# Nanobody substitutions against a Francisella single-stranded DNA-binding protein

The target is the single-stranded DNA-binding protein of Francisella sp. SYW-9.

Target sequence: MSTLNRLTLIGRLGQDPEVKTTEKGLKIANFSIATNGGSKDNPTTTWHRLTVFDKSAEFVEQYYHKGDLVLVDGELENRAYNDKDGNKKYQLQIKVRRTQPLSSARSTNNSDNIPTMEDLNTVDDIAY

Starting nanobody, numbered sequentially along the chain: EVQLVESGGGLVQAGGSLRLSCVASGIIVSLEVMAWYRQPPGNERDWVATIIGSNTVYADSVKGRFTVSRDNAKNTLYLQMNSLEPEDTATYYCWDFYQQIWGQGTLVTVSS

Predicted starting complex, target first:
Amino acid sequence: MSTLNRLTLIGRLGQDPEVKTTEKGLKIANFSIATNGGSKDNPTTTWHRLTVFDKSAEFVEQYYHKGDLVLVDGELENRAYNDKDGNKKYQLQIKVRRTQPLSSARSTNNSDNIPTMEDLNTVDDIAY
Amino acid sequence: EVQLVESGGGLVQAGGSLRLSCVASGIIVSLEVMAWYRQPPGNERDWVATIIGSNTVYADSVKGRFTVSRDNAKNTLYLQMNSLEPEDTATYYCWDFYQQIWGQGTLVTVSS
Repeated sequence: MSTLNRLTLIGRLGQDPEVKTTEKGLKIANFSIATNGGSKDNPTTTWHRLTVFDKSAEFVEQYYHKGDLVLVDGELENRAYNDKDGNKKYQLQIKVRRTQPLSSARSTNNSDNIPTMEDLNTVDDIAY
Repeated sequence: EVQLVESGGGLVQAGGSLRLSCVASGIIVSLEVMAWYRQPPGNERDWVATIIGSNTVYADSVKGRFTVSRDNAKNTLYLQMNSLEPEDTATYYCWDFYQQIWGQGTLVTVSS
């Protein structure tokens, strides 16, 4: 029996993506986006942690910057980690399957089309 | 094999209205997430609006004047543009998120 774990968000980056490569050569990009909610009298901001791999990580490293408005589609994960005291903790994050820039916070010199993940060949290349 | 074709562009006076259509054809897997972009003459392509299922999100510059809707039976995305301003002059493009494809564009010219 199939299950479903999917979400789609539009939000603004809080910081430039942090990118690293694992010992096995896997490129990983991490960033957060903010979405607004609540009411006019009690507005809220929700921060979402996003993780992007390999070619998708190259895309966000090159094109995503603080303040950019972006679309993401992915699945929710609750990742375990140990804190500095050795205690097991959990962090909700989103494993991004696809993403698209919507608008930039910076002045852009782009004389071409807005880039897409198709520009890096494929978006579904590696396990997602 | 999937194609997006925009239509409905043309010349309109400021304050006027225009409705753009984007028809998807070919092998179609999903049109759940689609968007409108526009490219003013000599400028970069700007995001206008995105539809996700029944939810819509608009760029601040068009909120309250533009409305996105969709007819799934016809595989057609619409952009209703009201209270048009000369600054809305652009080539308007339809875009599909899952297929990562653009249409060819339809030119809208708003005269003063």

All structures and effects on binding here are a prediction model's presumably reasonable guesses, not measurements.

## 1. F97N/Y98E/Q100H

Substituting F97N/Y98E/Q100H in the binder's CDR3 leaves predicted binding about the same, so the starting design remains the running best. F97 lies against target L71, D73, R98, T99 and Q100, whereas N97 only hydrogen-bonds to D73. E98 trades the tyrosine's hydrogen bonds for salt bridges to target R6 and R97, but brings like charge near D73. H100 hydrogen-bonds to target R98 and N121 instead of the M117 backbone. The pose shifts and binder Y37 and W95 lose contacts, so gains and losses may cancel.

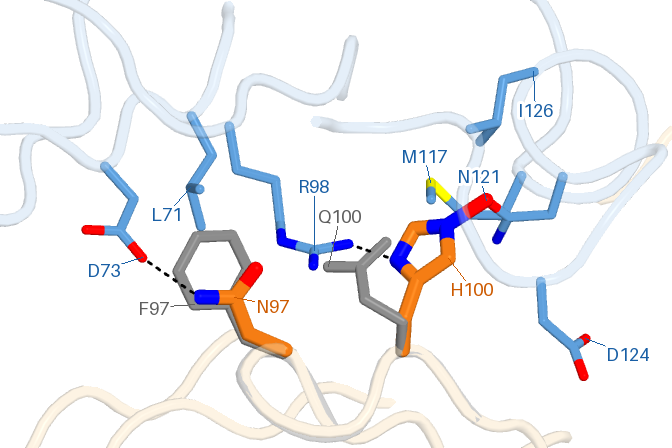
Q100H and F97N near target L71, D73, R98 and N121, with the old binder laid onto the new pose, old side chains gray, new ones orange and target residues blue. Here and below, any dashes link polar atoms that lie close in one sampled model; the text follows the consensus of the predictions, so the two can differ.

## 2. T50I/F97Q/Q99R

The T50I/F97Q/Q99R design is a poorer predicted binder. In the running best, T50 in CDR2 touches target I10, F97 covers the strand surface around target L71, and Q99 has no steady partner. The variant cannot be placed reliably, so its contacts are unknown. Exchanging the ring at 97 for a polar amide is one plausible cost.

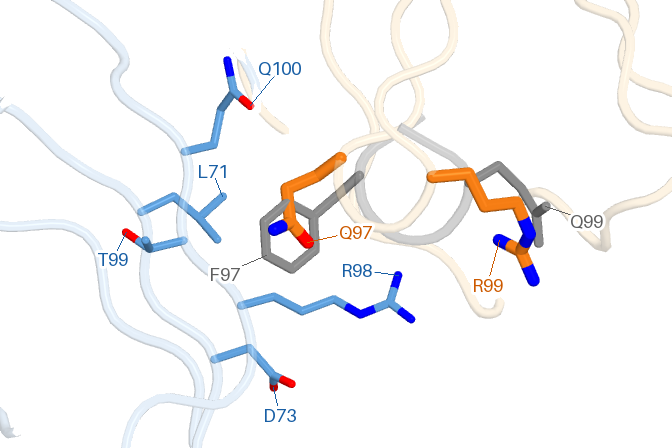
F97Q and Q99R laid onto the earlier pose, with target L71, D73 and R98.

## 3. I52V/W95L/F97D

With I52V/W95L/F97D, the modelled interface deteriorates, and no dependable pose emerges. All three substitutions shrink packing side chains: I52 meets target T8 and I10, W95 meets target Q100 and T116, and F97 covers target L71. An aspartate at 97 might also repel target D73.

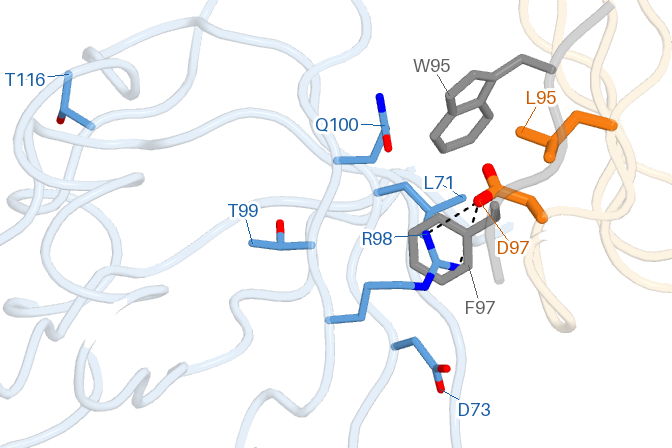
F97D and W95L with target L71, D73, Q100 and T116.

## 4. V33Y/Y98Q/Q100H

V33Y/Y98Q/Q100H is predicted to weaken binding. Beforehand, V33 in CDR1 only grazes target L71, Y98 packs and hydrogen-bonds with target D73, and binder Q100 bonds to the target's M117 backbone. The new arrangement is uncertain; added bulk at 33 or the missing ring at 98 could be responsible.

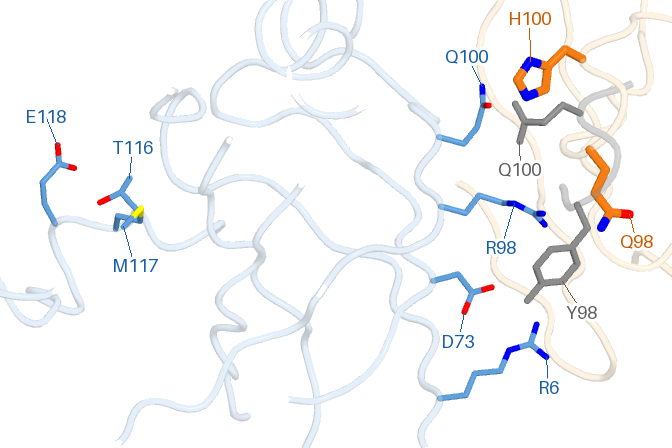
Q100H and Y98Q with target D73, R98, M117 and E118.

## 5. W95Y/F97Y/Y98F

The aromatic exchanges W95Y/F97Y/Y98F give a poorer predicted binder, with no trustworthy pose. They shrink the ring beside target Q100 and T116, add a hydroxyl near nonpolar target L71, and remove one that can bond to target D73. Aromatic character alone appears insufficient here.

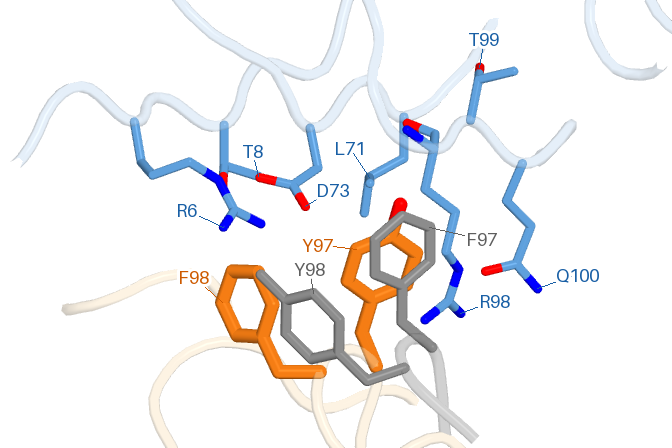
F97Y and Y98F with target T8, L71, D73 and R98.

## 6. W95G/F97H/Q100E

The modelled interface deteriorates under W95G/F97H/Q100E. Glycine removes the side chain that rests on target Q100 and T116, histidine makes position 97 more polar, and glutamate puts negative charge where binder Q100 touches target E118. Each could hurt, but the placement is too uncertain to tell.

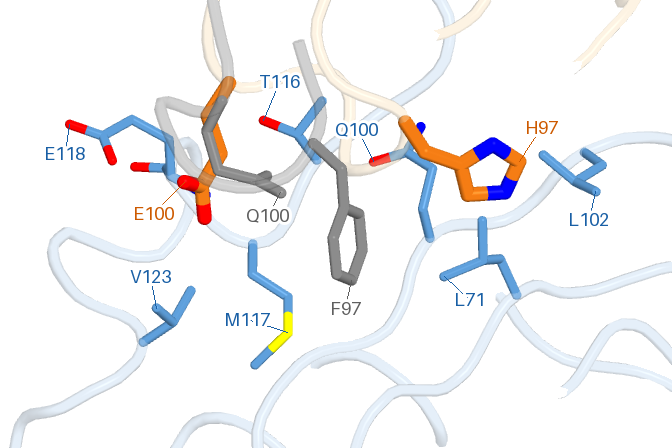
F97H and Q100E laid onto the earlier pose, with target L71, Q100, M117 and E118.

## 7. T50I

T50I alone makes essentially no difference to predicted binding and is not kept. Threonine touches target I10, while the larger, nonpolar isoleucine reaches target L102 instead. Binder Y37 loses its hydrogen bond to the target's P101 backbone, and W95 leaves target T116. The change seems to rearrange contacts without net benefit.

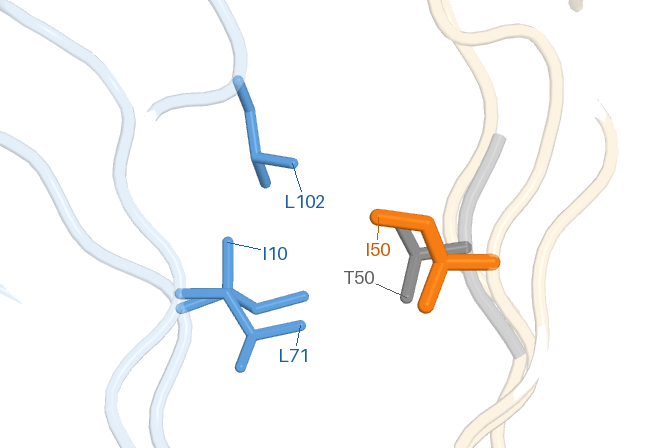
T50I with target I10, L71 and L102.

## 8. I52R/F97V/Q99E

I52R/F97V/Q99E is expected to weaken binding. Arginine puts a long, charged side chain where isoleucine sits on target T8 and I10, and valine offers target L71 less surface than phenylalanine. Q99 has no stable contact to lose. Without a settled pose, the first two are only the likelier suspects.

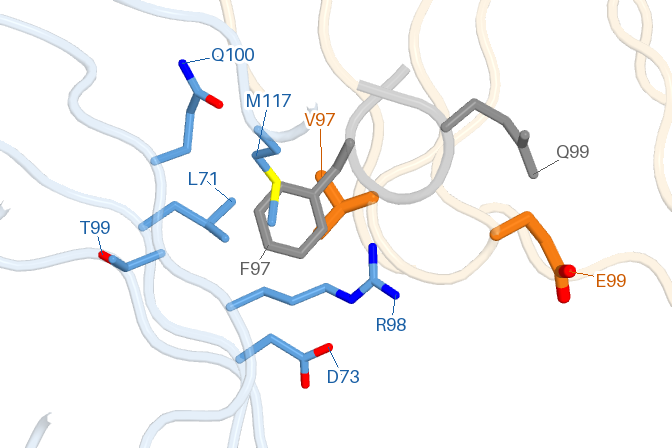
F97V and Q99E with target L71, D73, Q100 and M117.

## 9. V57Y

The single CDR2 substitution V57Y yields a poorer predicted binder. Valine rests against target I10, and the tyrosine variant finds no reliable placement. The ring may be too large for this spot beside the strand.

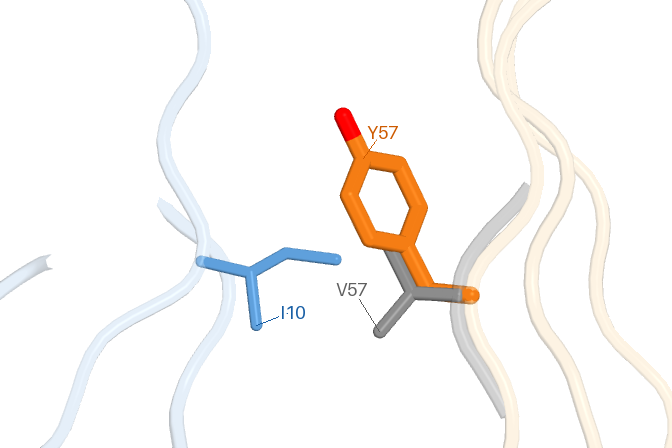
V57Y laid onto the earlier pose, with target I10.

## 10. W95F/F97I/Y98R

With W95F/F97I/Y98R, the modelled interface improves greatly, and this design becomes the running best. F95 retains the contacts with target Q100 and T116, while I97 covers a narrower patch, just target L71 and Q100. Binder R98 forms a salt bridge to target D73 and a hydrogen bond to target T8, and keeps the backbone hydrogen bond to target R98. Binder V33 and I52 now pack against target L71, and binder Q100 against target M117.

The charge pairing and added packing plausibly outweigh the arginine's closeness to positively charged target R6, though no single substitution can be credited.

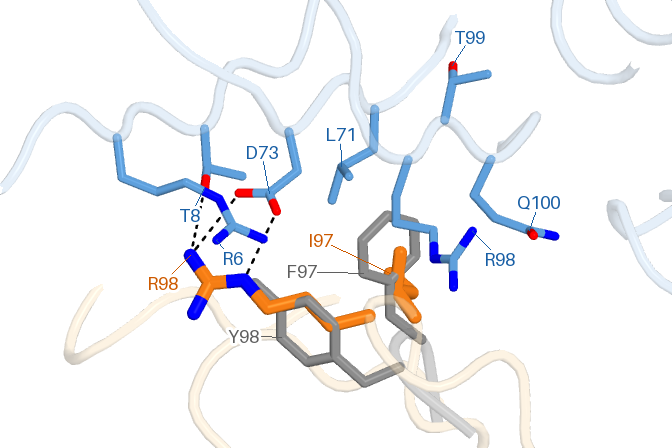
F97I and Y98R with target R6, T8, L71, D73 and Q100.

## 11. R98W

R98W in the binder is predicted to strengthen binding further and is carried forward. The arginine's salt bridge and hydrogen bonds go, as does its like-charge approach to target R6. Tryptophan instead spreads across target L71, D73, R98 and T99, suggesting that broad packing suits this site better than charge pairing.

The pose also shifts. Binder Y37 hydrogen-bonds to the target's L102 backbone in place of target Q100 and P101, binder Q100 gains a hydrogen bond to target Q100 and contact with T116, and V33 loses its packing against target L71.

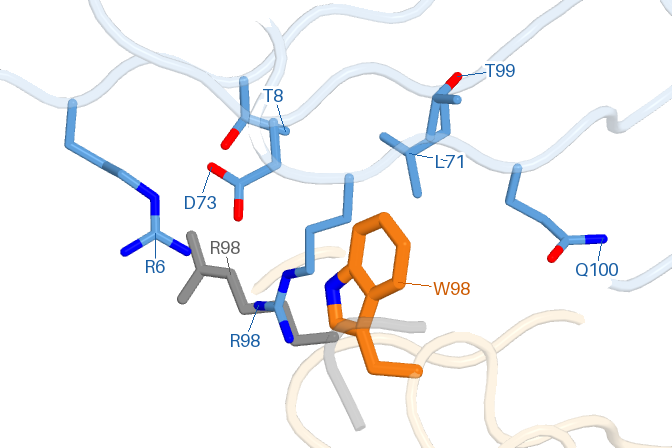
R98W with target R6, L71, D73, R98 and T99.

## 12. F95W/W98L/Q99R

F95W/W98L/Q99R makes a far poorer predicted binder, whose pose is unresolved. In the running best, F95 only brushes target Q100 and Q99 has no regular partner, whereas W98 spans the patch around target L71 and D73. Leucine's inability to cover as much surface is a reasonable guess at the cause.

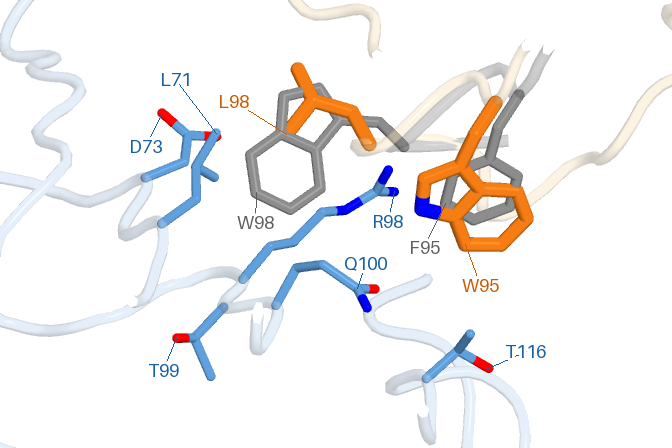
W98L and F95W with target L71, D73, Q100 and T116.

## 13. V33T/F95W/I97F

The modelled interface deteriorates sharply with V33T/F95W/I97F. V33 and F95 make only glancing contacts beforehand, while I97 fits against target L71 and Q100. Larger rings at 95 and 97 might crowd the retained W98, but there is no credible pose to check, and the polar threonine could also contribute.

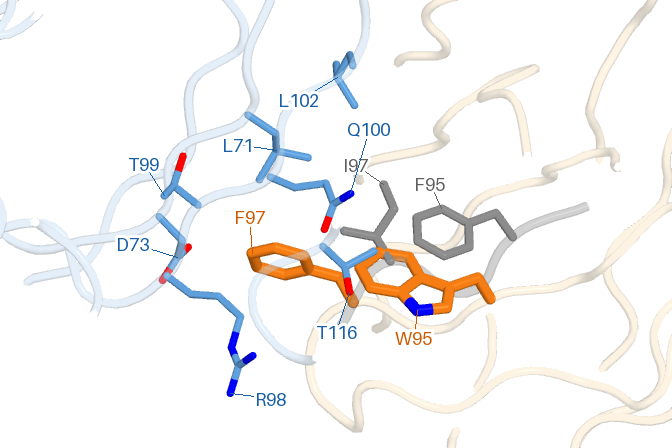
I97F and F95W with target L71, Q100, L102 and T116.

## 14. I52L/N55L/W98N

I52L/N55L/W98N is predicted to weaken binding greatly. Leucine changes the branching of the side chain on target T8 and I10, and N55 has no consistent contact. The variant's contacts cannot be established, but a small, polar asparagine seems unlikely to replace the tryptophan's packing across the target strands.

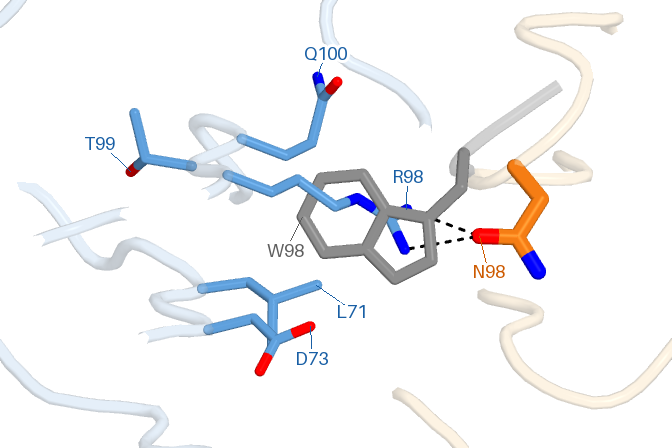
W98N with target L71, D73, R98 and T99.

## 15. I52L/I97F/W98N

The I52L/I97F/W98N design is a much poorer predicted binder. L52 keeps target T8 but loses I10, and N98 makes no lasting contact. F97 takes over the patch that W98 covered. As the pose shifts, binder Y37 returns to the target's P101 backbone, F95 and W102 gain packing, and binder Q100 loses target Q100 and T116. A ring at 97 apparently cannot make up for these combined losses.

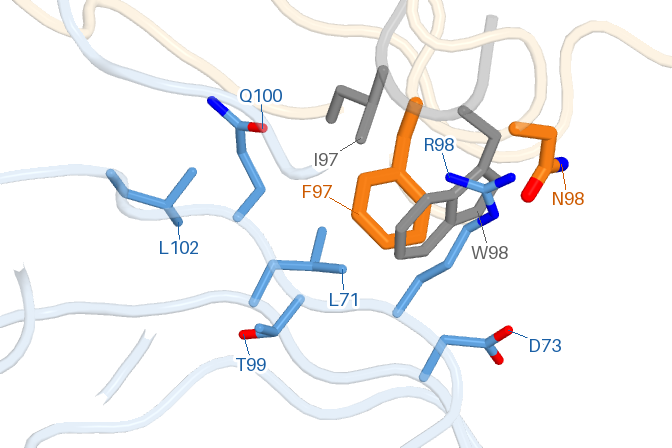
I97F and W98N with target L71, D73, R98, T99 and Q100.

## 16. I52V/F95W/Q99R

The modelled interface improves with I52V/F95W/Q99R, which becomes the running best. W95 packs against target Q100 and reaches I114 in the target's loop, where F95 only skimmed Q100. V52 keeps target T8, but both it and binder V57 lose target I10. R99, like the glutamine, has no steady partner.

The larger ring at 95 is the most visible gain, though it is not tested alone. F95W and Q99R also occur in design 12, which adds to the suspicion of W98L there.

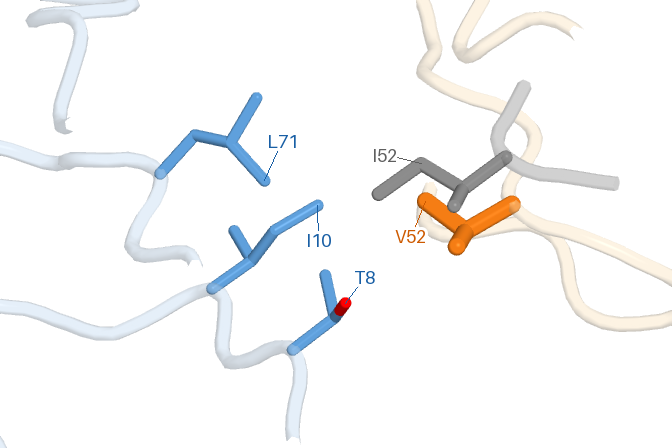
I52V with target T8, I10 and L71.

## 17. T50L/V52I/W98Y

T50L/V52I/W98Y is expected to weaken binding substantially, and leaves the pose undetermined. Leucine adds bulk where T50 meets target I10, and tyrosine offers a smaller ring than W98, which now spans target L71, D73, R98, T99 and Q100. Isoleucine at 52, beside target T8, is tolerated in earlier running bests, so the other two substitutions seem likelier causes.

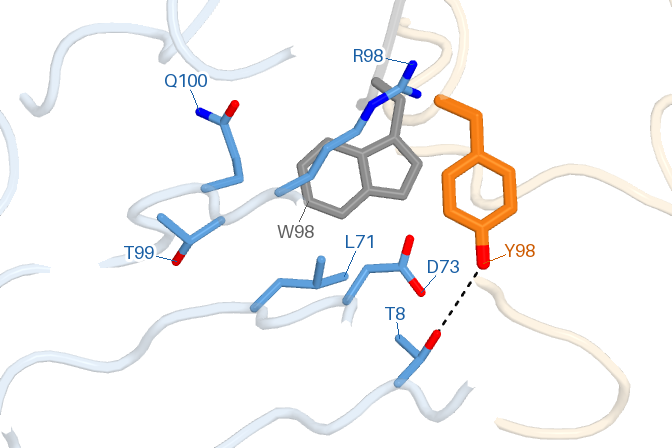
W98Y with target T8, L71, D73 and R98.

## 18. V52L/W95I/W98Q

Under V52L/W95I/W98Q, the modelled interface deteriorates severely. The side chain at target T8 grows, and two tryptophans disappear, one from target Q100 and I114 and one from the patch around target L71. No reliable complex is predicted, so lost aromatic packing is a likely but unconfirmed explanation.

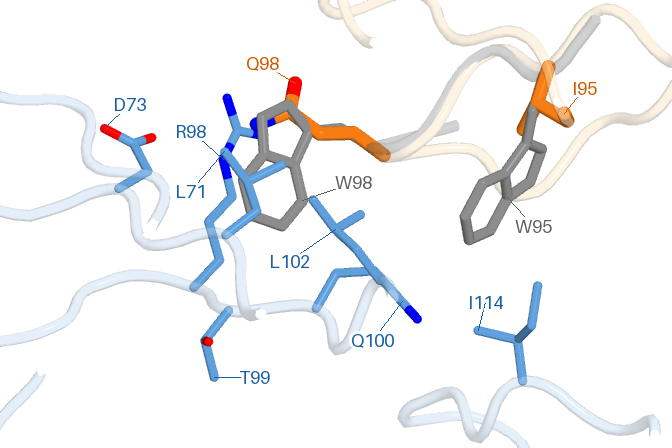
W98Q and W95I laid onto the earlier pose, with target L71, D73, Q100 and I114.

## The final design and what the target favors

Design 16 is the best overall and a far better predicted binder than the start, with a confidently modelled interface. Its net substitutions are I52V/F97I/Y98W/Q99R.

Final sequence: EVQLVESGGGLVQAGGSLRLSCVASGIIVSLEVMAWYRQPPGNERDWVATIVGSNTVYADSVKGRFTVSRDNAKNTLYLQMNSLEPEDTATYYCWDIWRQIWGQGTLVTVSS

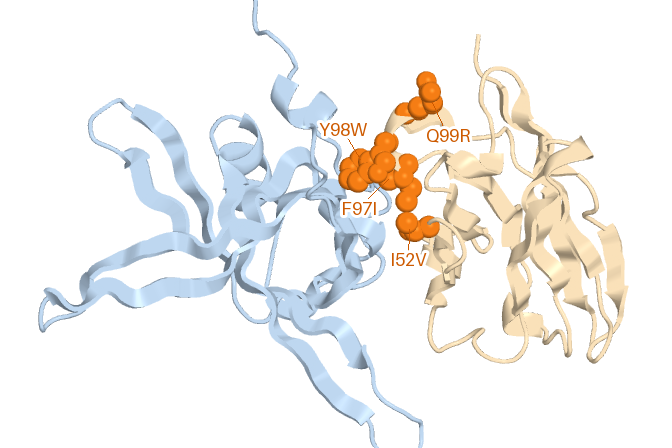
The whole final complex, with the target pale blue, the binder pale orange and side chains that differ from the start as orange spheres.

The predictions favor CDR3 packing across the target strands at L71, D73 and R98 to Q100. Tryptophan at binder 98 has the clearest support: it outperforms arginine in a direct comparison, and every design that replaces it fares far worse, though always alongside other substitutions. It works with a compact, branched isoleucine at 97 and an aromatic residue at 95, where tryptophan reaches target I114.

Around this core, the predictions favor small CDR2 side chains, with T50 on target I10 and valine or isoleucine at 52 on target T8. Binder Y37 and Q100 supply hydrogen bonds, while framework E44, W47 and W102 touch target S111, L69 and I114, respectively. Position 99 shows no steady contact and no clear preference.

The models argue against tyrosine at 57 and, less directly, against a smaller residue in place of W98, phenylalanine in place of I97, or a nonaromatic residue at 95. Added salt bridges alone do not appear sufficient on this surface.